User: How does this starting design, a 71-residue minibinder, sit on the bacterial regulatory protein RecX?

Target: MKRVSEGRLAVARSVDGEEAAMCSSAFLRGRALALLARREHSRAELHRKLSELGGTGEALGTVLDDLVRERLQSDERFAESFVRSRVVRGQGPQAIATELRARGIDKELLEAALTHGPYDWYAQAAEVRHKRFGPVLPEDARERARQARFLQYRGFTAAQVSHALRCKNLEPD

Starting binder: MSKNDEKIKVKLRVELKLMITGLEALAKKIKKKMRKRKSSGSKENKKLAKILIILIEIIEILRKIDKKLSN

Folding the sequences together gives this model.
Amino acid sequence: MKRVSEGRLAVARSVDGEEAAMCSSAFLRGRALALLARREHSRAELHRKLSELGGTGEALGTVLDDLVRERLQSDERFAESFVRSRVVRGQGPQAIATELRARGIDKELLEAALTHGPYDWYAQAAEVRHKRFGPVLPEDARERARQARFLQYRGFTAAQVSHALRCKNLEPD
Amino acid sequence: MSKNDEKIKVKLRVELKLMITGLEALAKKIKKKMRKRKSSGSKENKKLAKILIILIEIIEILRKIDKKLSN
């Protein structure tokens, strides 16, 4: 009788000892390389995904340590790539920082990527406002509050939101 | 050396290691196929052996490139 997997992820089973393909260091490394080939990953992100595939303990840690030593995985490169992709989607620095922290990026790398990086968050807030609401600045308090809530939801600071709502020179090409 | 150059180099190294891993898996499958056919067809095994030799040579070249990119 043939066993059928109904689209559920097949979980590695302890059937015939140590060479179960899903838990070996070689298997885990191959899966990690495939993930990295698609995009940068943080160490914590790889740890979680490999754990879901059955990776545990020292084998998982050794694979990750090897990838870091080979410079194939880098939290710094991941953070830079992550910020760039989120900026394109119109996210502000507070939302991005929250997501980076959740993926194991420490304070120093956060500051390097968000504060000391190439982004002018005041200009970004104005650009995001302009794209969503058009070039005309909000005239009444109700509309200003609505636009402020949107920009705050996108993760801009109060100062950046305030700037975006009042700066007439923030219509970049 | 720019950050963009480093990112490209890392991407190339990852893709190279994936290719090596895939070619090694293919070589392993060919070796298994040759063993199952020992008693049934030596002409087919000669074709597989030629393919296997070429594959091993390609893997060795790729490993040399990978080693140079790691420096």

Expert: The structures and binding effects discussed here are all computed, not measured. The binder lays its first helix against RecX. Binder Val14 and Leu18 cover a nonpolar patch formed by target Leu33, Ala34, Leu36 and Ala37, while binder Val10, Arg13, Val14 and Lys17 gather around Leu72 in a target loop. Binder Lys3 forms a salt bridge with target Glu80.

User: What does K17Q do?

Expert: Predicted affinity rises sharply. Binder Lys17 has a salt bridge to target Glu70, but also sits near the positive Arg29. Glutamine gives up the bridge, hydrogen-bonds to Arg29 and rests against target Leu33. Replacing repulsion with a hydrogen bond probably outweighs the loss. This mutant becomes the parent sequence, on which the next change is made.

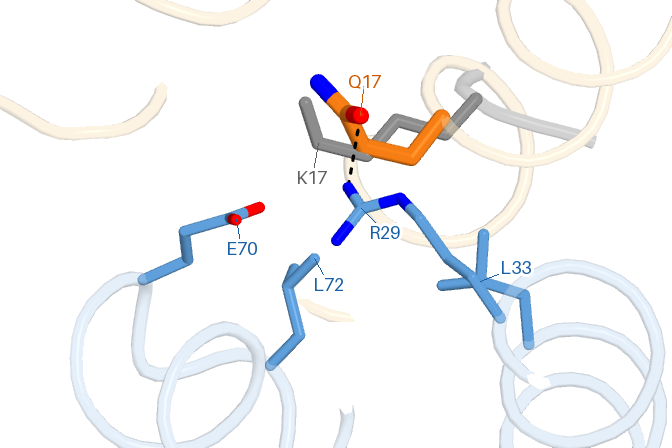
K17Q is shown with the old side chain gray, the new one orange, and target Arg29, Leu33, Glu70 and Leu72 blue. Dashes in these pictures mark polar contacts in a single prediction; the text follows the consensus of the predictions, so the two can differ.

User: How about R13K?

Expert: Computed binding goes down, so Arg13 stays. Lysine still leans on target Leu72 but loses arginine's hydrogen bond to the Glu70 backbone, and a backbone hydrogen bond between binder Ser70 and target Arg71 also disappears. Positive charge alone seems insufficient here.

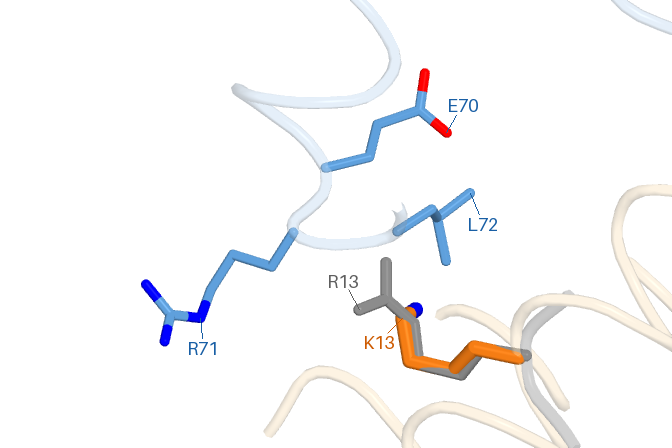
R13K is shown with target Glu70, Arg71 and Leu72.

User: What happens with E15Q?

Expert: The change is computed to be favorable and joins the parent sequence. Both side chains only graze target Ala37, so the contacts do not explain why removing this negative charge helps.

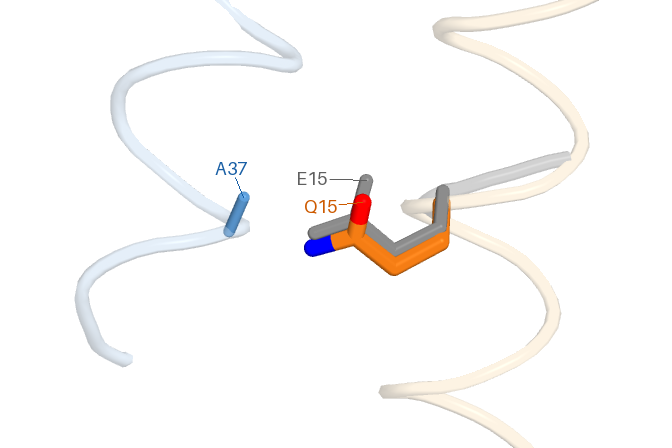
E15Q appears beside target Ala37.

User: And E6G?

Expert: Predicted affinity falls, and Glu6 is kept. The glutamate brushes target Arg77, whereas glycine makes no lasting contact. Losing a weak charge attraction may matter, as may glycine's tendency to loosen a helix.

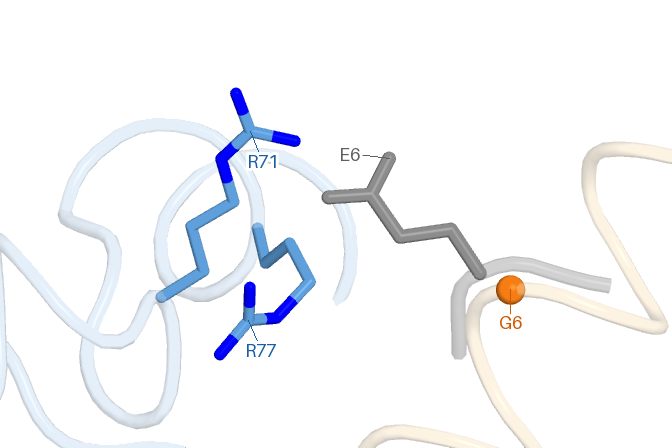
E6G is shown near target Arg71 and Arg77.

User: How does L18W fare?

Expert: Computed binding drops steeply, so the parent sequence keeps Leu18. Tryptophan retains the contacts with target Leu33 and Ala34 and adds Gly30. Its large, rigid ring may fit poorly so close to the target helix, despite touching more of it.

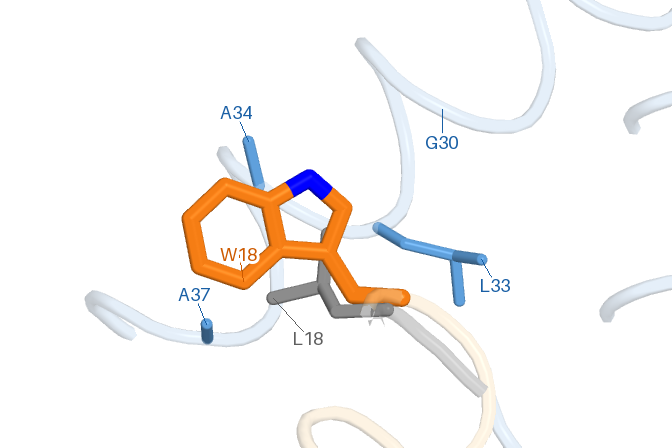
L18W is drawn with target Gly30, Leu33, Ala34 and Ala37.

User: What about V10H?

Expert: This mutant is computed to be unfavorable and is set aside. Binder Val10 rests on target Arg77; histidine adds a hydrogen bond to it and contact with Leu72. However, binder Val14 loses its hold on target Leu33 and Leu72, which suggests that the ring disturbs neighboring packing.

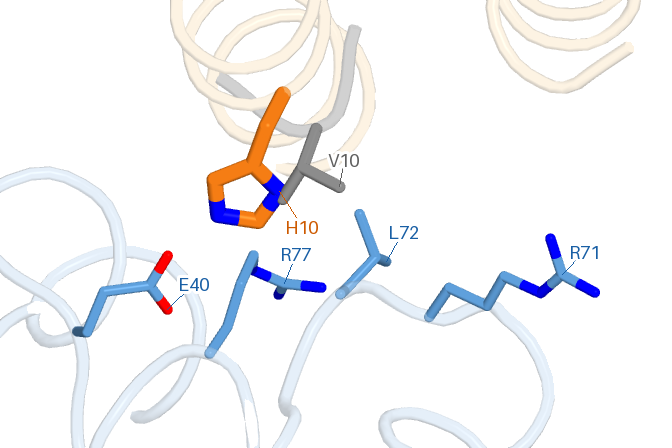
V10H appears among target Glu40, Arg71, Leu72 and Arg77.

User: What does R13L give?

Expert: Predicted affinity falls, leaving Arg13 in place. Leucine's side chain cannot hydrogen-bond to the target's Glu70 backbone, and it hardly reaches Leu72. Arginine apparently supplies both a long stem for packing and a polar tip for bonding.

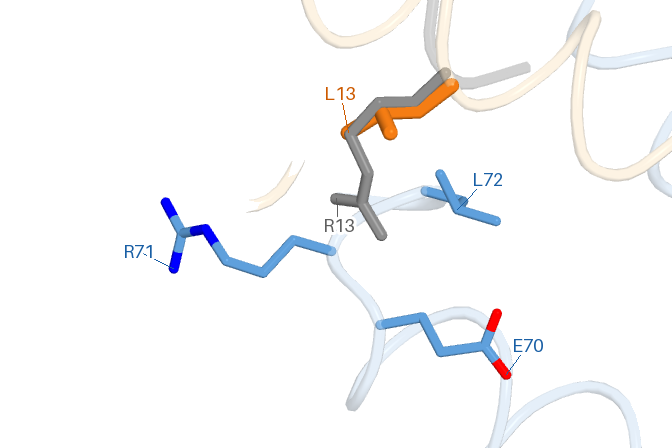
R13L is shown with target Glu70, Arg71 and Leu72.

User: And V10A?

Expert: Computed binding goes down a long way, and Val10 stays. Where valine sits against target Arg77, alanine only skims Arg71, Leu72 and Arg77. A single methyl group probably leaves this space underfilled.

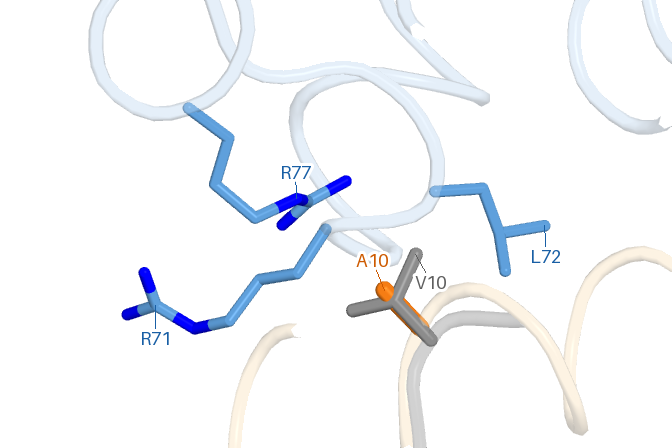
V10A is drawn with target Arg71, Leu72 and Arg77.

User: How does L18M compare with the parent sequence?

Expert: It is computed to be unfavorable and is not adopted. Methionine touches target Leu33 and Ala34, as leucine does, and reaches Ala37 too. As with tryptophan, wider contact brings no benefit; leucine's compact, branched shape may suit this surface better.

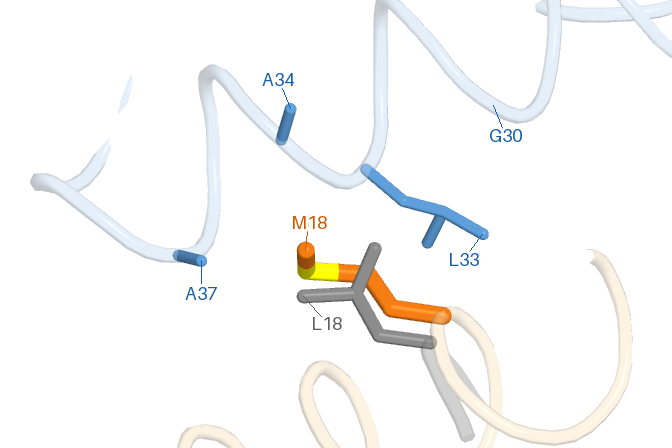
L18M appears with target Gly30, Leu33, Ala34 and Ala37.

User: What happens with T21V?

Expert: Predicted affinity rises, and the parent sequence now carries K17Q/E15Q/T21V. Binder Thr21 lightly touches target Ala26, Arg29, Gly30 and Leu33. Valine settles against Arg29 and Gly30, and binder Leu18 also gains contact with Gly30. Swapping a hydroxyl for a methyl, at nearly the same size, likely lets the helices meet more snugly.

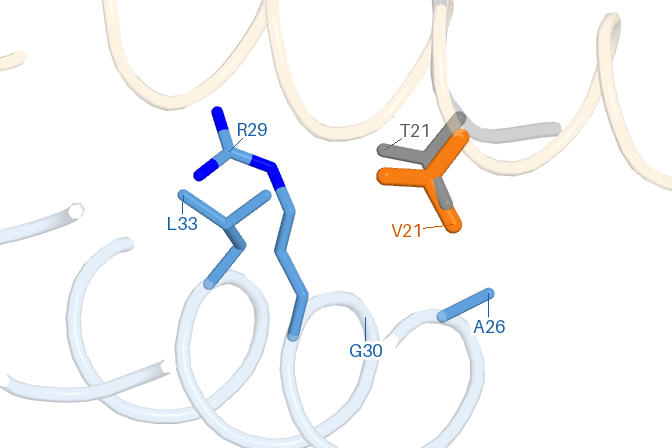
T21V is shown with target Ala26, Arg29, Gly30 and Leu33.

User: What about V14I?

Expert: Computed binding is about level, so Val14 remains. Isoleucine covers the same target residues, Leu33, Leu36, Ala37 and Leu72, while binder Leu18 loses contact with Gly30. The extra carbon seems tolerated without adding anything overall.

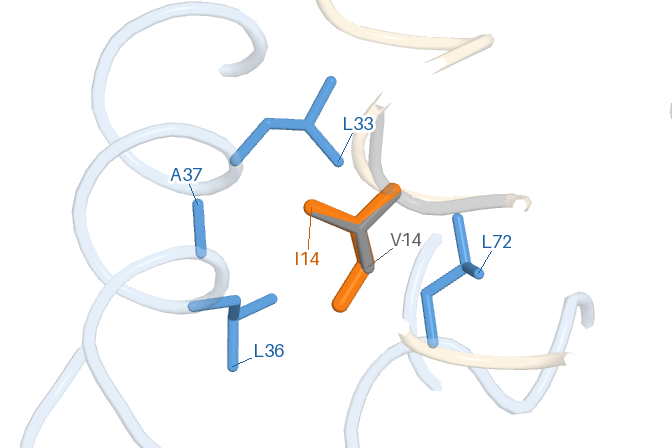
V14I is shown with target Leu33, Leu36, Ala37 and Leu72, with the old binder laid onto the new pose.

User: What does V10H do now that Val21 is present?

Expert: Predicted affinity falls again, and valine is retained. Histidine hydrogen-bonds to target Glu40 and Arg77 and lies against Leu72 and Arg77. Meanwhile, binder Lys3 loses its salt bridge to target Glu80, and binder Val14 parts from Leu72. In both backgrounds, the new bonds appear to come at the expense of existing contacts.

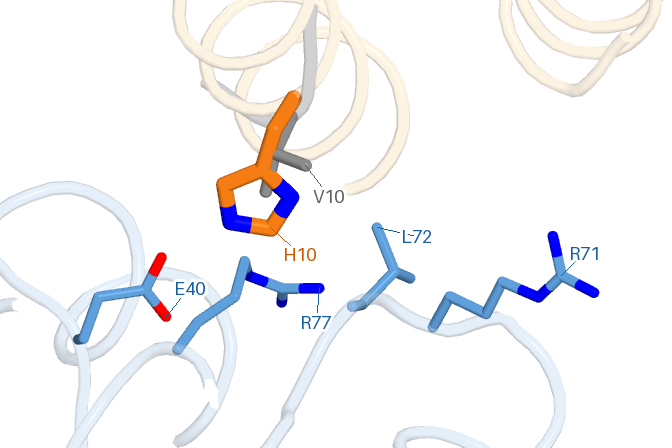
V10H is drawn with target Glu40, Arg71, Leu72 and Arg77.

User: And D5S?

Expert: The change is computed to be roughly neutral and is not kept. Neither aspartate nor serine holds a steady contact with RecX. Binder Leu18 loses its contact with target Gly30, evidently at little cost.

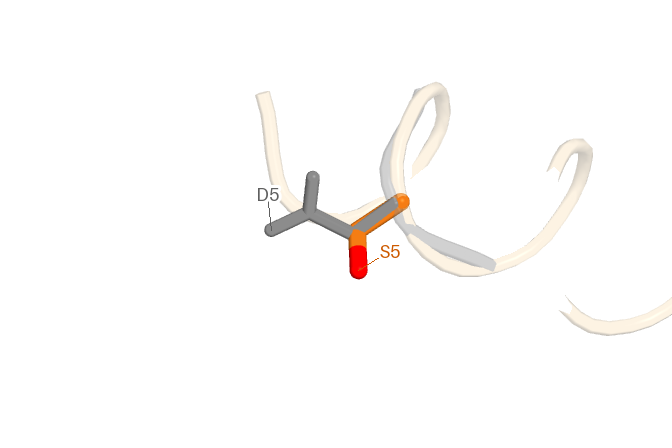
D5S is shown with the old binder laid onto the new pose and no target residue close enough to draw.

User: How about L12I?

Expert: Predicted affinity is essentially unchanged, and Leu12 stays. Neither side chain engages the target consistently, which probably explains why exchanging these similar residues matters so little.

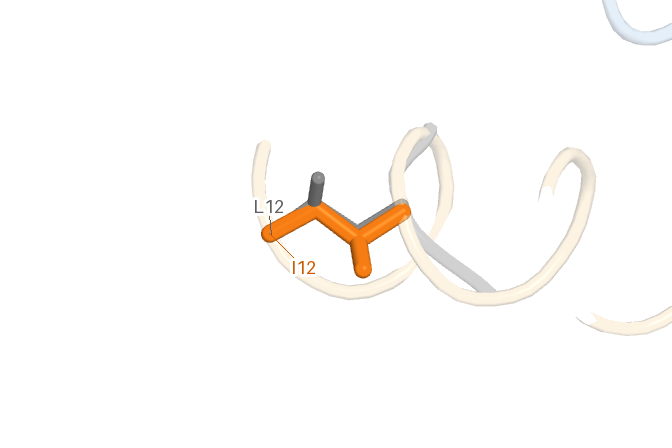
L12I is shown with no target residue near enough to draw.

User: What does R13W do?

Expert: Computed binding goes down drastically, so Arg13 is kept. Arginine bonds to the target's Glu70 backbone and lies on Leu72, but the tryptophan mutant cannot be placed reliably on RecX, so its contacts are unknown. A bulky ring may be unable to fill arginine's two roles.

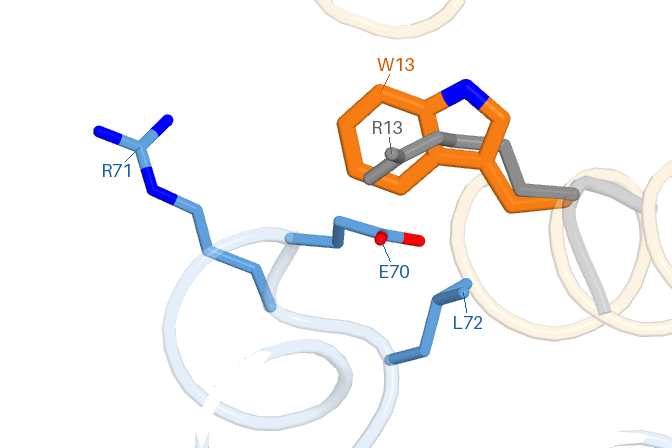
R13W is shown with target Glu70, Arg71 and Leu72.

User: Which design is best overall?

Expert: It is the E15Q/K17Q/T21V mutant, with a confidently modelled interface and predicted binding far above the starting design's.

Final binder: MSKNDEKIKVKLRVQLQLMIVGLEALAKKIKKKMRKRKSSGSKENKKLAKILIILIEIIEILRKIDKKLSN

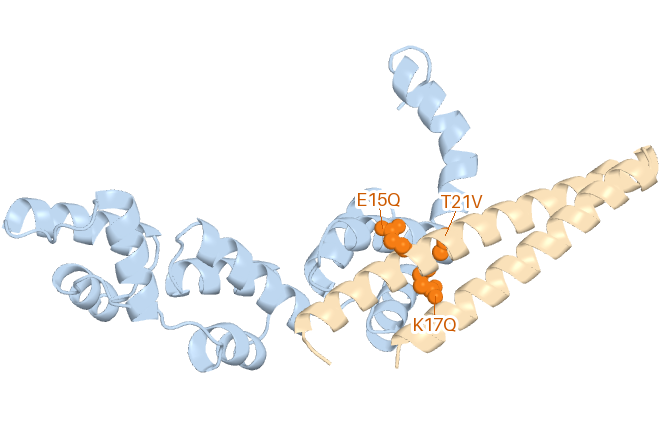
The final complex is shown with the target pale blue, the binder pale orange and the side chains changed by E15Q/K17Q/T21V as orange spheres.

User: What does this target want from a binder?

Expert: The predictions favor a helix presenting medium-sized nonpolar side chains: Val10 against target Arg77, valine or isoleucine at 14 between target Leu33, Leu36, Ala37 and Leu72, and Leu18 and Val21 along the target helix around Gly30. They also favor specific polar partners, with binder Arg13 bonding to the target's Glu70 backbone and neutral Gln17 to target Arg29. Glutamine is preferred to glutamate at 15 for unclear reasons, and binder Lys3 pairs with target Glu80, though no mutant tests it directly.

The predictions disfavor lysine at 17, alanine or histidine at 10, tryptophan or methionine at 18, glycine at 6, and lysine, leucine or tryptophan at 13. On this surface, fit appears to matter more than simply adding contacts.